# Helical minibinder mutations against dCMP deaminase

A tyrosine in a loop marks the binding site on dCMP deaminase, among neighbouring loops and helices that mix nonpolar and charged side chains. The partner is a 92-residue helical minibinder. All structures and binding changes here are computed by a model, not measured.

Target sequence: MDDKFYMKLAIEEAKKCPPSETAYSVGCVIVNVSGEIIARCYSREVDDKVHAEEGALAKLNGKAKDCVIYSTMEPCSVRKSRPKSCTQHIIDSGAKKVVYGLKEPIHFVADCKGHELLEQAGIEVVYFKELEEECLEMNKHLGD

Starting binder, the first running best: SHNYGHLSAAEIKELKREIMLAKMLAERIADQLGSEEDSERLRREAKQIKQQMANPQISYESILRQLKQLRERHQRRARELLQEVEREQHHQ

Modelled complex:
């Protein structure tokens, strides 16, 4: 199984999220060294303030040593509404690799801070641009 | 949804995509950067530009340019907010 396969599963997870007039949907899957999916979560599945990455990691008690994390969106580097950002949760988890399909919406005028912080922590980070449009699909109603 | 007869299907799709991106940025500004004021301003401005789509006297190119300029301005503002948040946080 390659990164495209697991990214498509993260996209399917995001599609489970009920549409919101103001918030966008993210999906996350976590894969172990054997290629097994050991957690998955979508935005606000746990509660209204929990992003998909934080929720998926919480199902593993915060531990994902040597796992690969697939998310439809670049993990946030700052979260004033939560004690830790998703980027910090991922760093603390022991994950070895992160793959995402959408860059942080503010990235045009600033570096991708989550991507950089993950790399600085020794985590391999892949921007999977091929699936960017599919990562946006479940949010297209926000353009209505 | 049929108020846009002067716009092609491809033009409508592109404009709706820019509106979507603006709203995603607005959510990021509120949720991650803590500025409800900047988020609401972006949403309001995007809505005002979107309303131009119903006016046959306003070109697709003008609306697209306004949406892109809107997103660029708010991305610059979001960068300022991000730098402020980073200065408030401790680094070791």
């Amino acid at each position: 199984m390659d990164d495209k396969f697991y990214m498509k599963l993260a996209i399917e997870e995001a599609k489970k999220c009920p549409p919101s007039e103001t918030a966008y949907s993210v999906g996350c899957v976590i894969v172990n060294v054997s290629g097994e999916i050991i957690a998955r979560c979508y935005s606000r599945e746990v509660d209204d303030k929990v992003h998909a990455e934080e929720g998926a990691l919480a199902k593993l008690n915060g531990k994902a040593k040597d796992c690969v994390i697939y998310s439809t969106m670049e993990p946030c580097s700052v979260r004033k509404s939560r004690p830790k950002s998703c980027t910090q949760h991922i760093i603390d988890s022991g994950a070895k690799k992160v793959v995402y399909g959408l860059k942080e919406p503010i990235h045009f005028v600033a570096d991708c801070k989550g991507h950089e912080l993950l790399e600085q922590a020794g985590i391999e980070v892949v921007y999977f641009k091929e699936l960017e449009e599919e990562c946006l699909e479940m949010n297209k109603h926000l353009g209505d | 949804s049929h108020n846009y007869g002067h716009l092609s299907a491809a033009e409508i799709k592109e404009l709706k995509r820019e509106i979507m991106l603006a709203k995603m940025l607005a959510e990021r500004i509120a949720d991650q950067l803590g500025s409800e004021e900047d988020s609401e301003r972006l949403r309001r401005e995007a809505k005002q530009i979107k309303q131009q789509m119903a006016n046959p006297q306003i070109s697709y190119e003008s609306i697209l340019r306004q949406l892109k300029q809107l997103r660029e301005r708010h991305q610059r503002r979001a960068r300022e907010l991000l730098q402020e948040v980073e200065r408030e946080q401790h680094h070791q």

## Trial 1: I19Y + Q75L

Binder Ile19, in helix 1, rests on target Gly143. Binder Gln75, in helix 3, hydrogen-bonds to the target's Pro105 backbone and touches Phe108 and Val109. The pair gives a predicted loss. The pose shifts, Tyr19 finds no steady partner, and binder Lys16 and Arg17 lose salt bridges to target Asp144 and Glu132. Leu75 keeps the packing but cannot form the hydrogen bond, which may contribute.

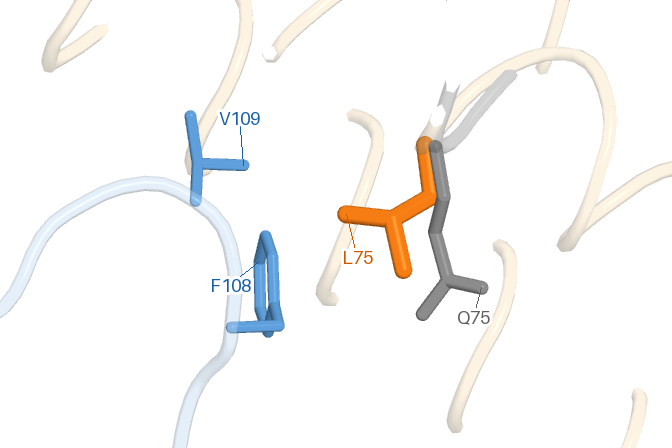
Q75L near target Phe108 and Val109, with the old binder overlaid on the new pose (old side chain gray, new orange, target residues blue). Each close-up shows one of several predicted models, with close polar atoms joined by dashes; a bond that most other predictions lack is treated as absent in the text.

## Trial 2: K16L + M24L

In helix 1, binder Lys16 touches target Gly143 and forms a salt bridge with Asp144, while binder Met24 lies against target Tyr24 and Leu136. The variant is predicted to bind worse. It cannot be placed reliably, so lost charge pairing and a poorly fitting branched side chain are only possible causes.

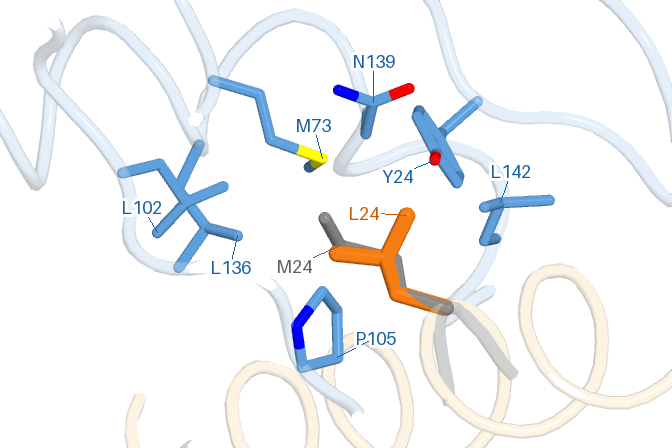
M24L among target Tyr24, Pro105 and Leu136.

## Trial 3: L33Q + Q75Y

Binder Leu33, in helix 1, only grazes target Lys80 and Ile106; binder Gln75 bonds to the backbone of target Pro105. The modelled interaction gets much weaker. No dependable pose emerges, though tyrosine may be too bulky for glutamine's place.

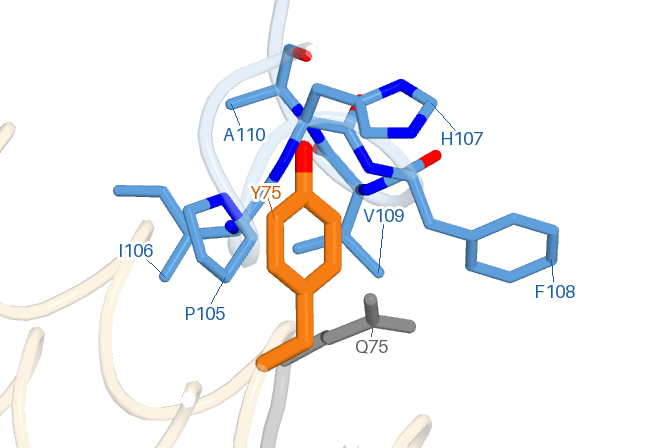
Q75Y overlaid on the earlier pose, beside target Pro105 through Ala110.

## Trial 4: M20R + E27Q

Along helix 1, binder Met20 sits against target Leu136, Asn139 and Leu142, and binder Glu27 against target Thr22, Ala23 and Tyr24. Predicted affinity falls. The new contacts are uncertain, but burying arginine's charge between leucines is plausibly costly.

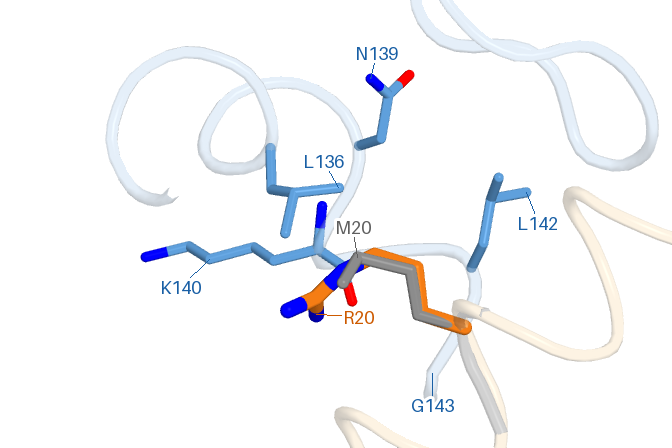
M20R overlaid on the earlier pose, near target Leu136, Asn139 and Leu142.

## Trial 5: I19L + Q75T

Binder Ile19 meets target Gly143, and binder Gln75 reaches target Pro105, Phe108 and Val109. This variant is expected to be a weaker binder. Leu19 keeps its contact, but Thr75 merely brushes Val109, apparently too short for the backbone hydrogen bond. Binder Ala78 and Val85 also lose touch with target Ile106 and Val78.

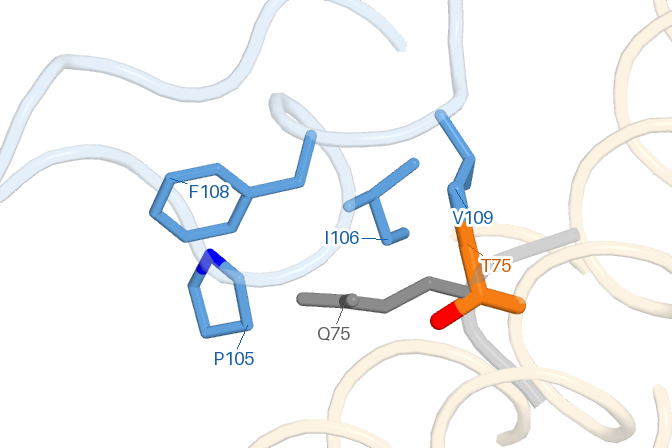
Q75T with target Pro105, Ile106, Phe108 and Val109.

## Trial 6: M24Q + E88S

Binder Met24 contacts target Tyr24 and Leu136, whereas binder Glu88, in helix 3, scarcely reaches target Lys80. The result is a predicted loss. The binder's placement becomes uncertain; a polar amide may suit those largely nonpolar neighbours less well than methionine.

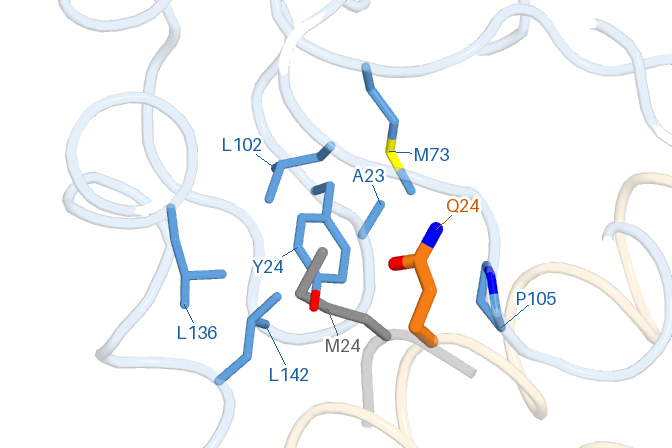
M24Q among target Tyr24, Met73 and Leu136.

## Trial 7: M24N + E27I

Binder Met24 and Glu27, a helical turn apart, both touch target Tyr24. Predicted affinity falls sharply. Without a trustworthy pose, contacts cannot explain this, although asparagine is short and polar, and both replacements tend to favor helices less than the originals.

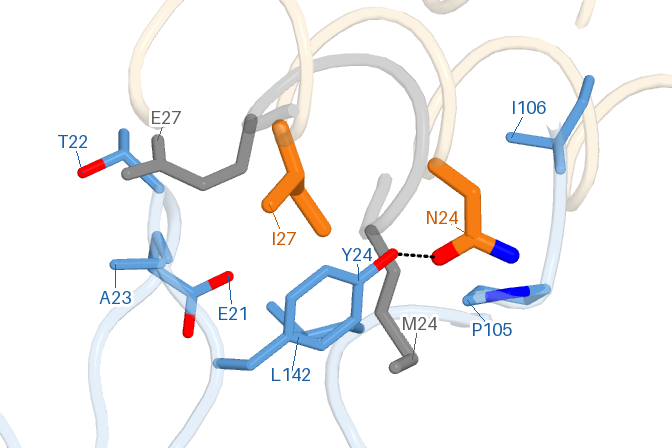
M24N + E27I near target Thr22, Ala23, Tyr24 and Pro105.

## Trial 8: Q32E

Binder Gln32, in helix 1, lies against target Cys76 and Arg79 and shares a backbone hydrogen bond with Lys80. The mutation brings a predicted gain and enters the running best. Glu32 keeps the backbone bond and touches target His51 and Cys76. Its negative charge probably suits the nearby Arg79 and Lys80 enough to offset sitting close to target Glu104.

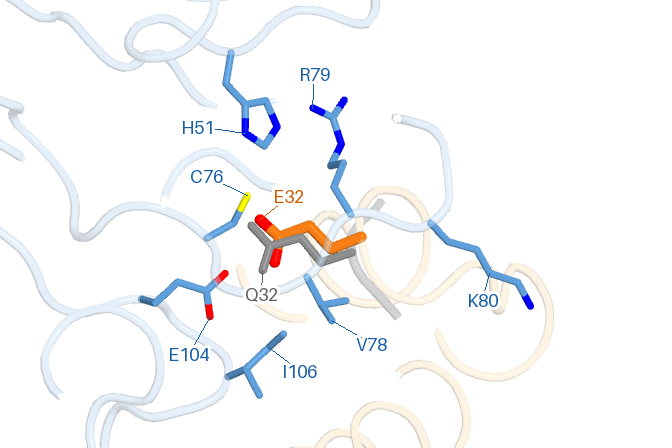
Q32E with target His51, Cys76, Arg79, Lys80 and Glu104.

## Trial 9: L21V

In the running best, binder Leu21 of helix 1 leans on target Phe108. With valine, the modelled interaction gets weaker. Val21 has no lasting contact, suggesting that it is too short to reach the ring, and new contacts elsewhere do not compensate.

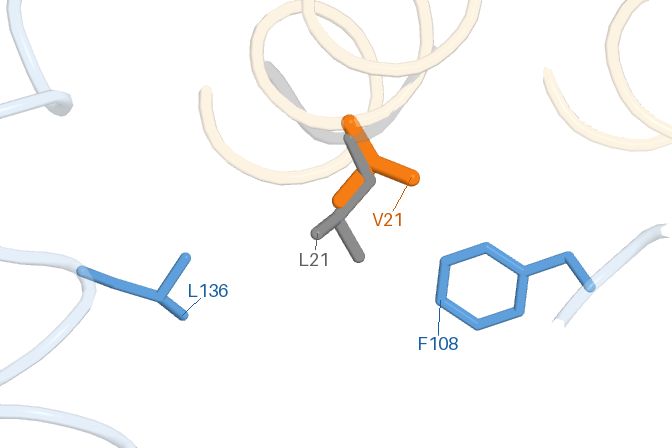
L21V near target Phe108 and Leu136.

## Trial 10: Q89E

Binder Gln89, late in helix 3, just brushes target Val78. Predicted binding is essentially unchanged, and the mutation is not kept. Glu89 makes the same glancing contact, probably too peripheral for its charge to matter.

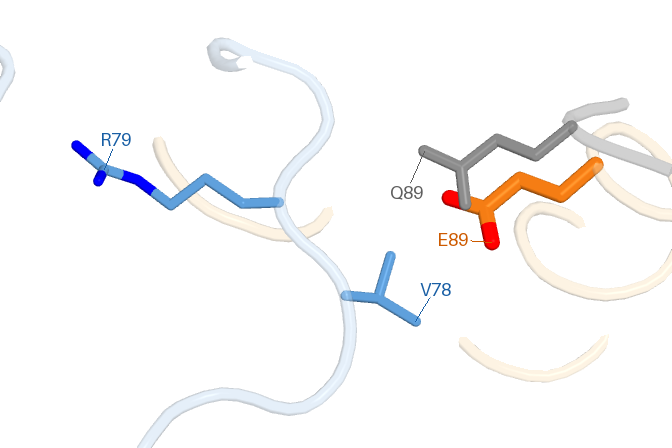
Q89E beside target Val78 and Arg79.

## Trial 11: E27Y + R79L

Binder Glu27 lies along target Thr22, Ala23 and Tyr24. The binder's own Arg79, in helix 3, now only skims target Ile106, His107, Val109 and Ala110. The variant is predicted to bind better and becomes the running best. Tyr27 covers the same loop residues, while Leu79 lightly touches Ile106 and His107. The aromatic ring may offer a broader packing surface, but neither mutation is tested alone.

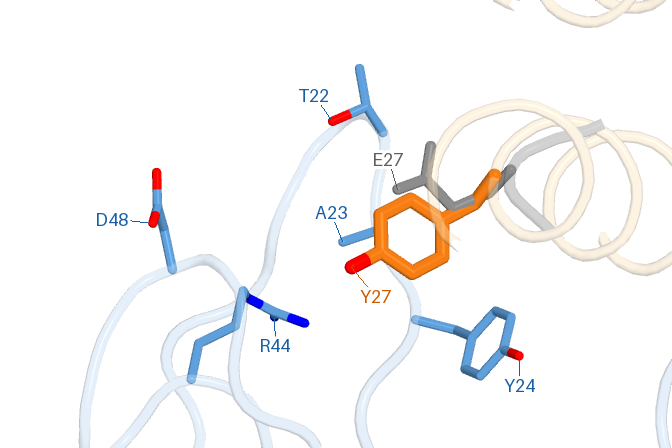
E27Y with target Thr22, Ala23, Tyr24, Arg44 and Asp48.

## Trial 12: R17K + I19L

Binder Arg17, in helix 1, forms salt bridges with target Glu132 and Glu133; binder Ile19 touches target Gly143. Predicted affinity falls. Leu19 retains its contact, but Lys17 pairs only with Glu133, and binder Glu32 loses packing against target His51 and Arg79. Arginine's wider charged group may span the neighbouring acids better.

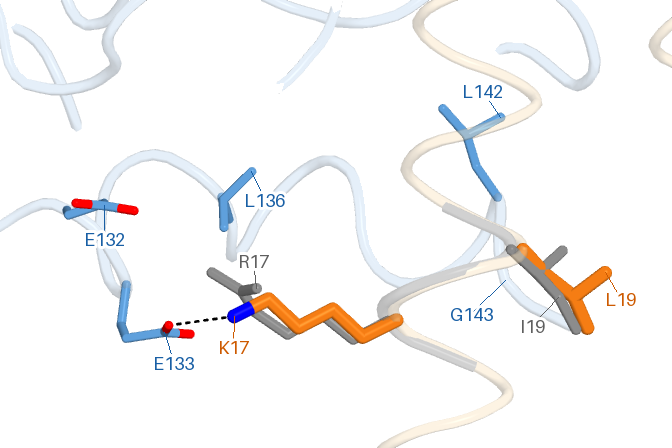
R17K + I19L near target Glu132, Glu133 and Gly143.

## Trial 13: E86D

Binder Glu86, in helix 3, touches target Val78 and forms a salt bridge with Lys113. The modelled interaction stays about the same, so Glu86 remains. The shorter Asp86 holds neither contact, which suggests that they contribute little.

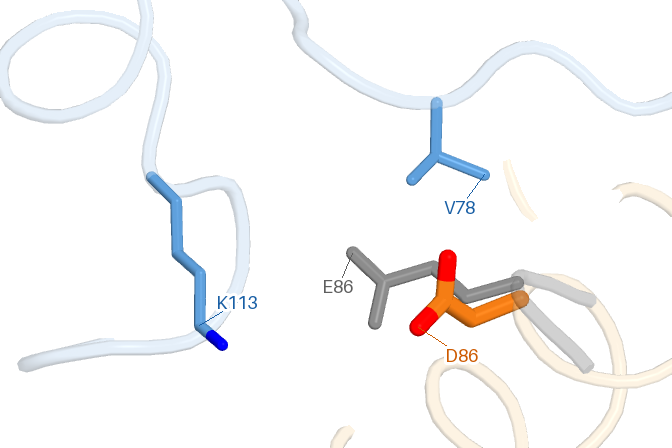
E86D with target Val78 and Lys113.

## Trial 14: M20I + E32Q

Binder Met20 nestles against target Leu136, Asn139, Lys140 and Leu142, and binder Glu32 against target His51, Cys76 and Arg79. A large predicted loss follows. Ile20 trades Asn139 for target Gly143. Gln32 keeps its backbone bond to target Lys80 but leaves His51 and Arg79 for Val78. Removing the charge probably hurts, in line with trial 8, and isoleucine's branching may add to the cost.

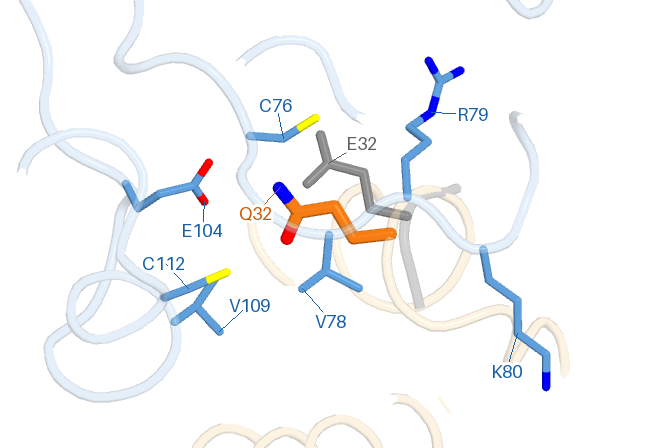
E32Q among target Cys76, Val78, Arg79 and Lys80.

## Trial 15: R28T + E32D

Binder Arg28, in helix 1, touches target Ile106 and forms a salt bridge with Glu104; binder Glu32 contacts target His51, Cys76 and Arg79. Predicted affinity rises, and both mutations join the running best. Thr28 gives up the salt bridge, keeps Ile106 and hydrogen-bonds to target Tyr24. Asp32, still near Glu104, gains a hydrogen bond to His51 and a salt bridge with Arg79. The shorter side chains may position their polar groups better, though their contributions cannot be separated.

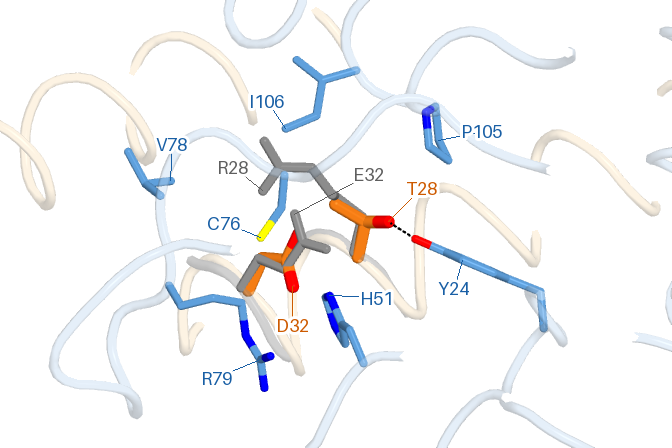
R28T + E32D with target Tyr24, His51, Arg79 and Ile106.

## Trial 16: K23R + L42I

Binder Lys23, in helix 1, touches target Leu142 and hydrogen-bonds to its backbone; binder Leu42, in helix 2, has no regular target partner. Predicted affinity holds roughly level, and neither mutation is kept. Arg23 bonds to the backbones of target Leu142 and Asp144 but loses the packing, perhaps an even exchange. Ile42 stays out of the interface.

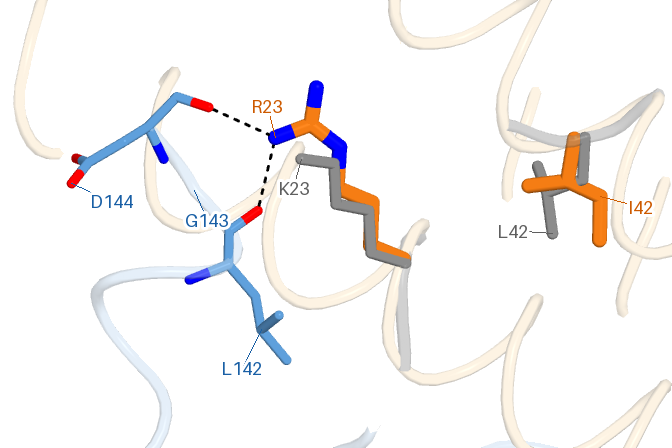
K23R + L42I with target Leu142, Gly143 and Asp144.

## Trial 17: K50W

Binder Lys50, in helix 2, hydrogen-bonds to the backbone of target Asp144. The tryptophan variant is expected to be a much weaker binder. Its pose is unresolved, but a bulky, uncharged ring probably cannot replace a flexible amine beside this acidic end of the target.

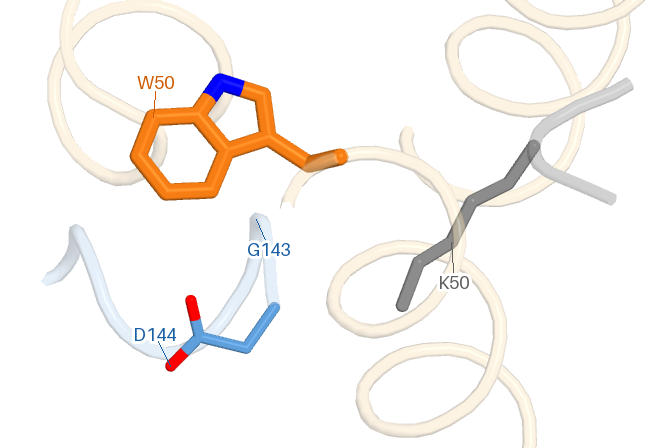
K50W overlaid on the earlier pose, beside target Gly143 and Asp144.

## The final design: E27Y + R28T + Q32D + R79L

The overall best is the design from trial 15. It is predicted to bind far better than the start, with a confidently modelled interface.

Final sequence: SHNYGHLSAAEIKELKREIMLAKMLAYTIADDLGSEEDSERLRREAKQIKQQMANPQISYESILRQLKQLRERHQRRALELLQEVEREQHHQ

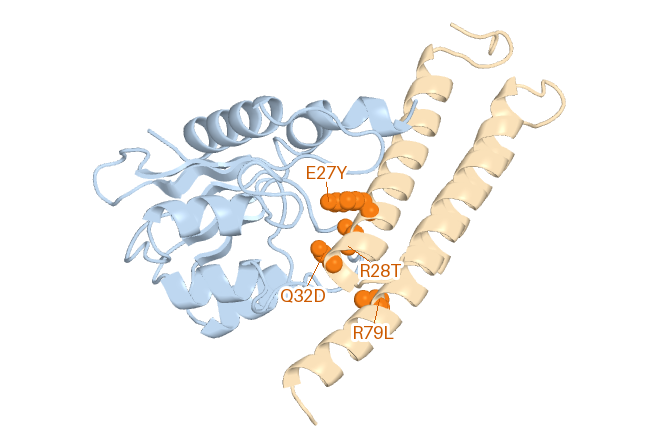
The whole final complex, with the target pale blue, the binder pale orange and side chains that differ from the start as orange spheres.

## What the target wants from a binder

Helix 1 carries most of the interface. The predictions favor an acid at binder position 32, facing target His51 and Arg79, with aspartate doing best in company with binder Thr28. They also favor leucine over valine at position 21, to reach target Phe108, and lysine over tryptophan at position 50, by target Asp144. Binder Tyr27, against the loop bearing target Tyr24, is favored together with binder Leu79.

Paired mutations suggest, less firmly, keeping flexible, nonpolar methionines at binder positions 20 and 24, arginine at 17 for target Glu132 and Glu133, and glutamine at 75 for the target's Pro105 backbone. The conservative changes at binder positions 23, 42, 86 and 89 make little predicted difference. The predictions argue against polar or branched replacements for the methionines, neutralizing position 32, and putting bulky rings where positions 50 and 75 hydrogen-bond to the target's backbone.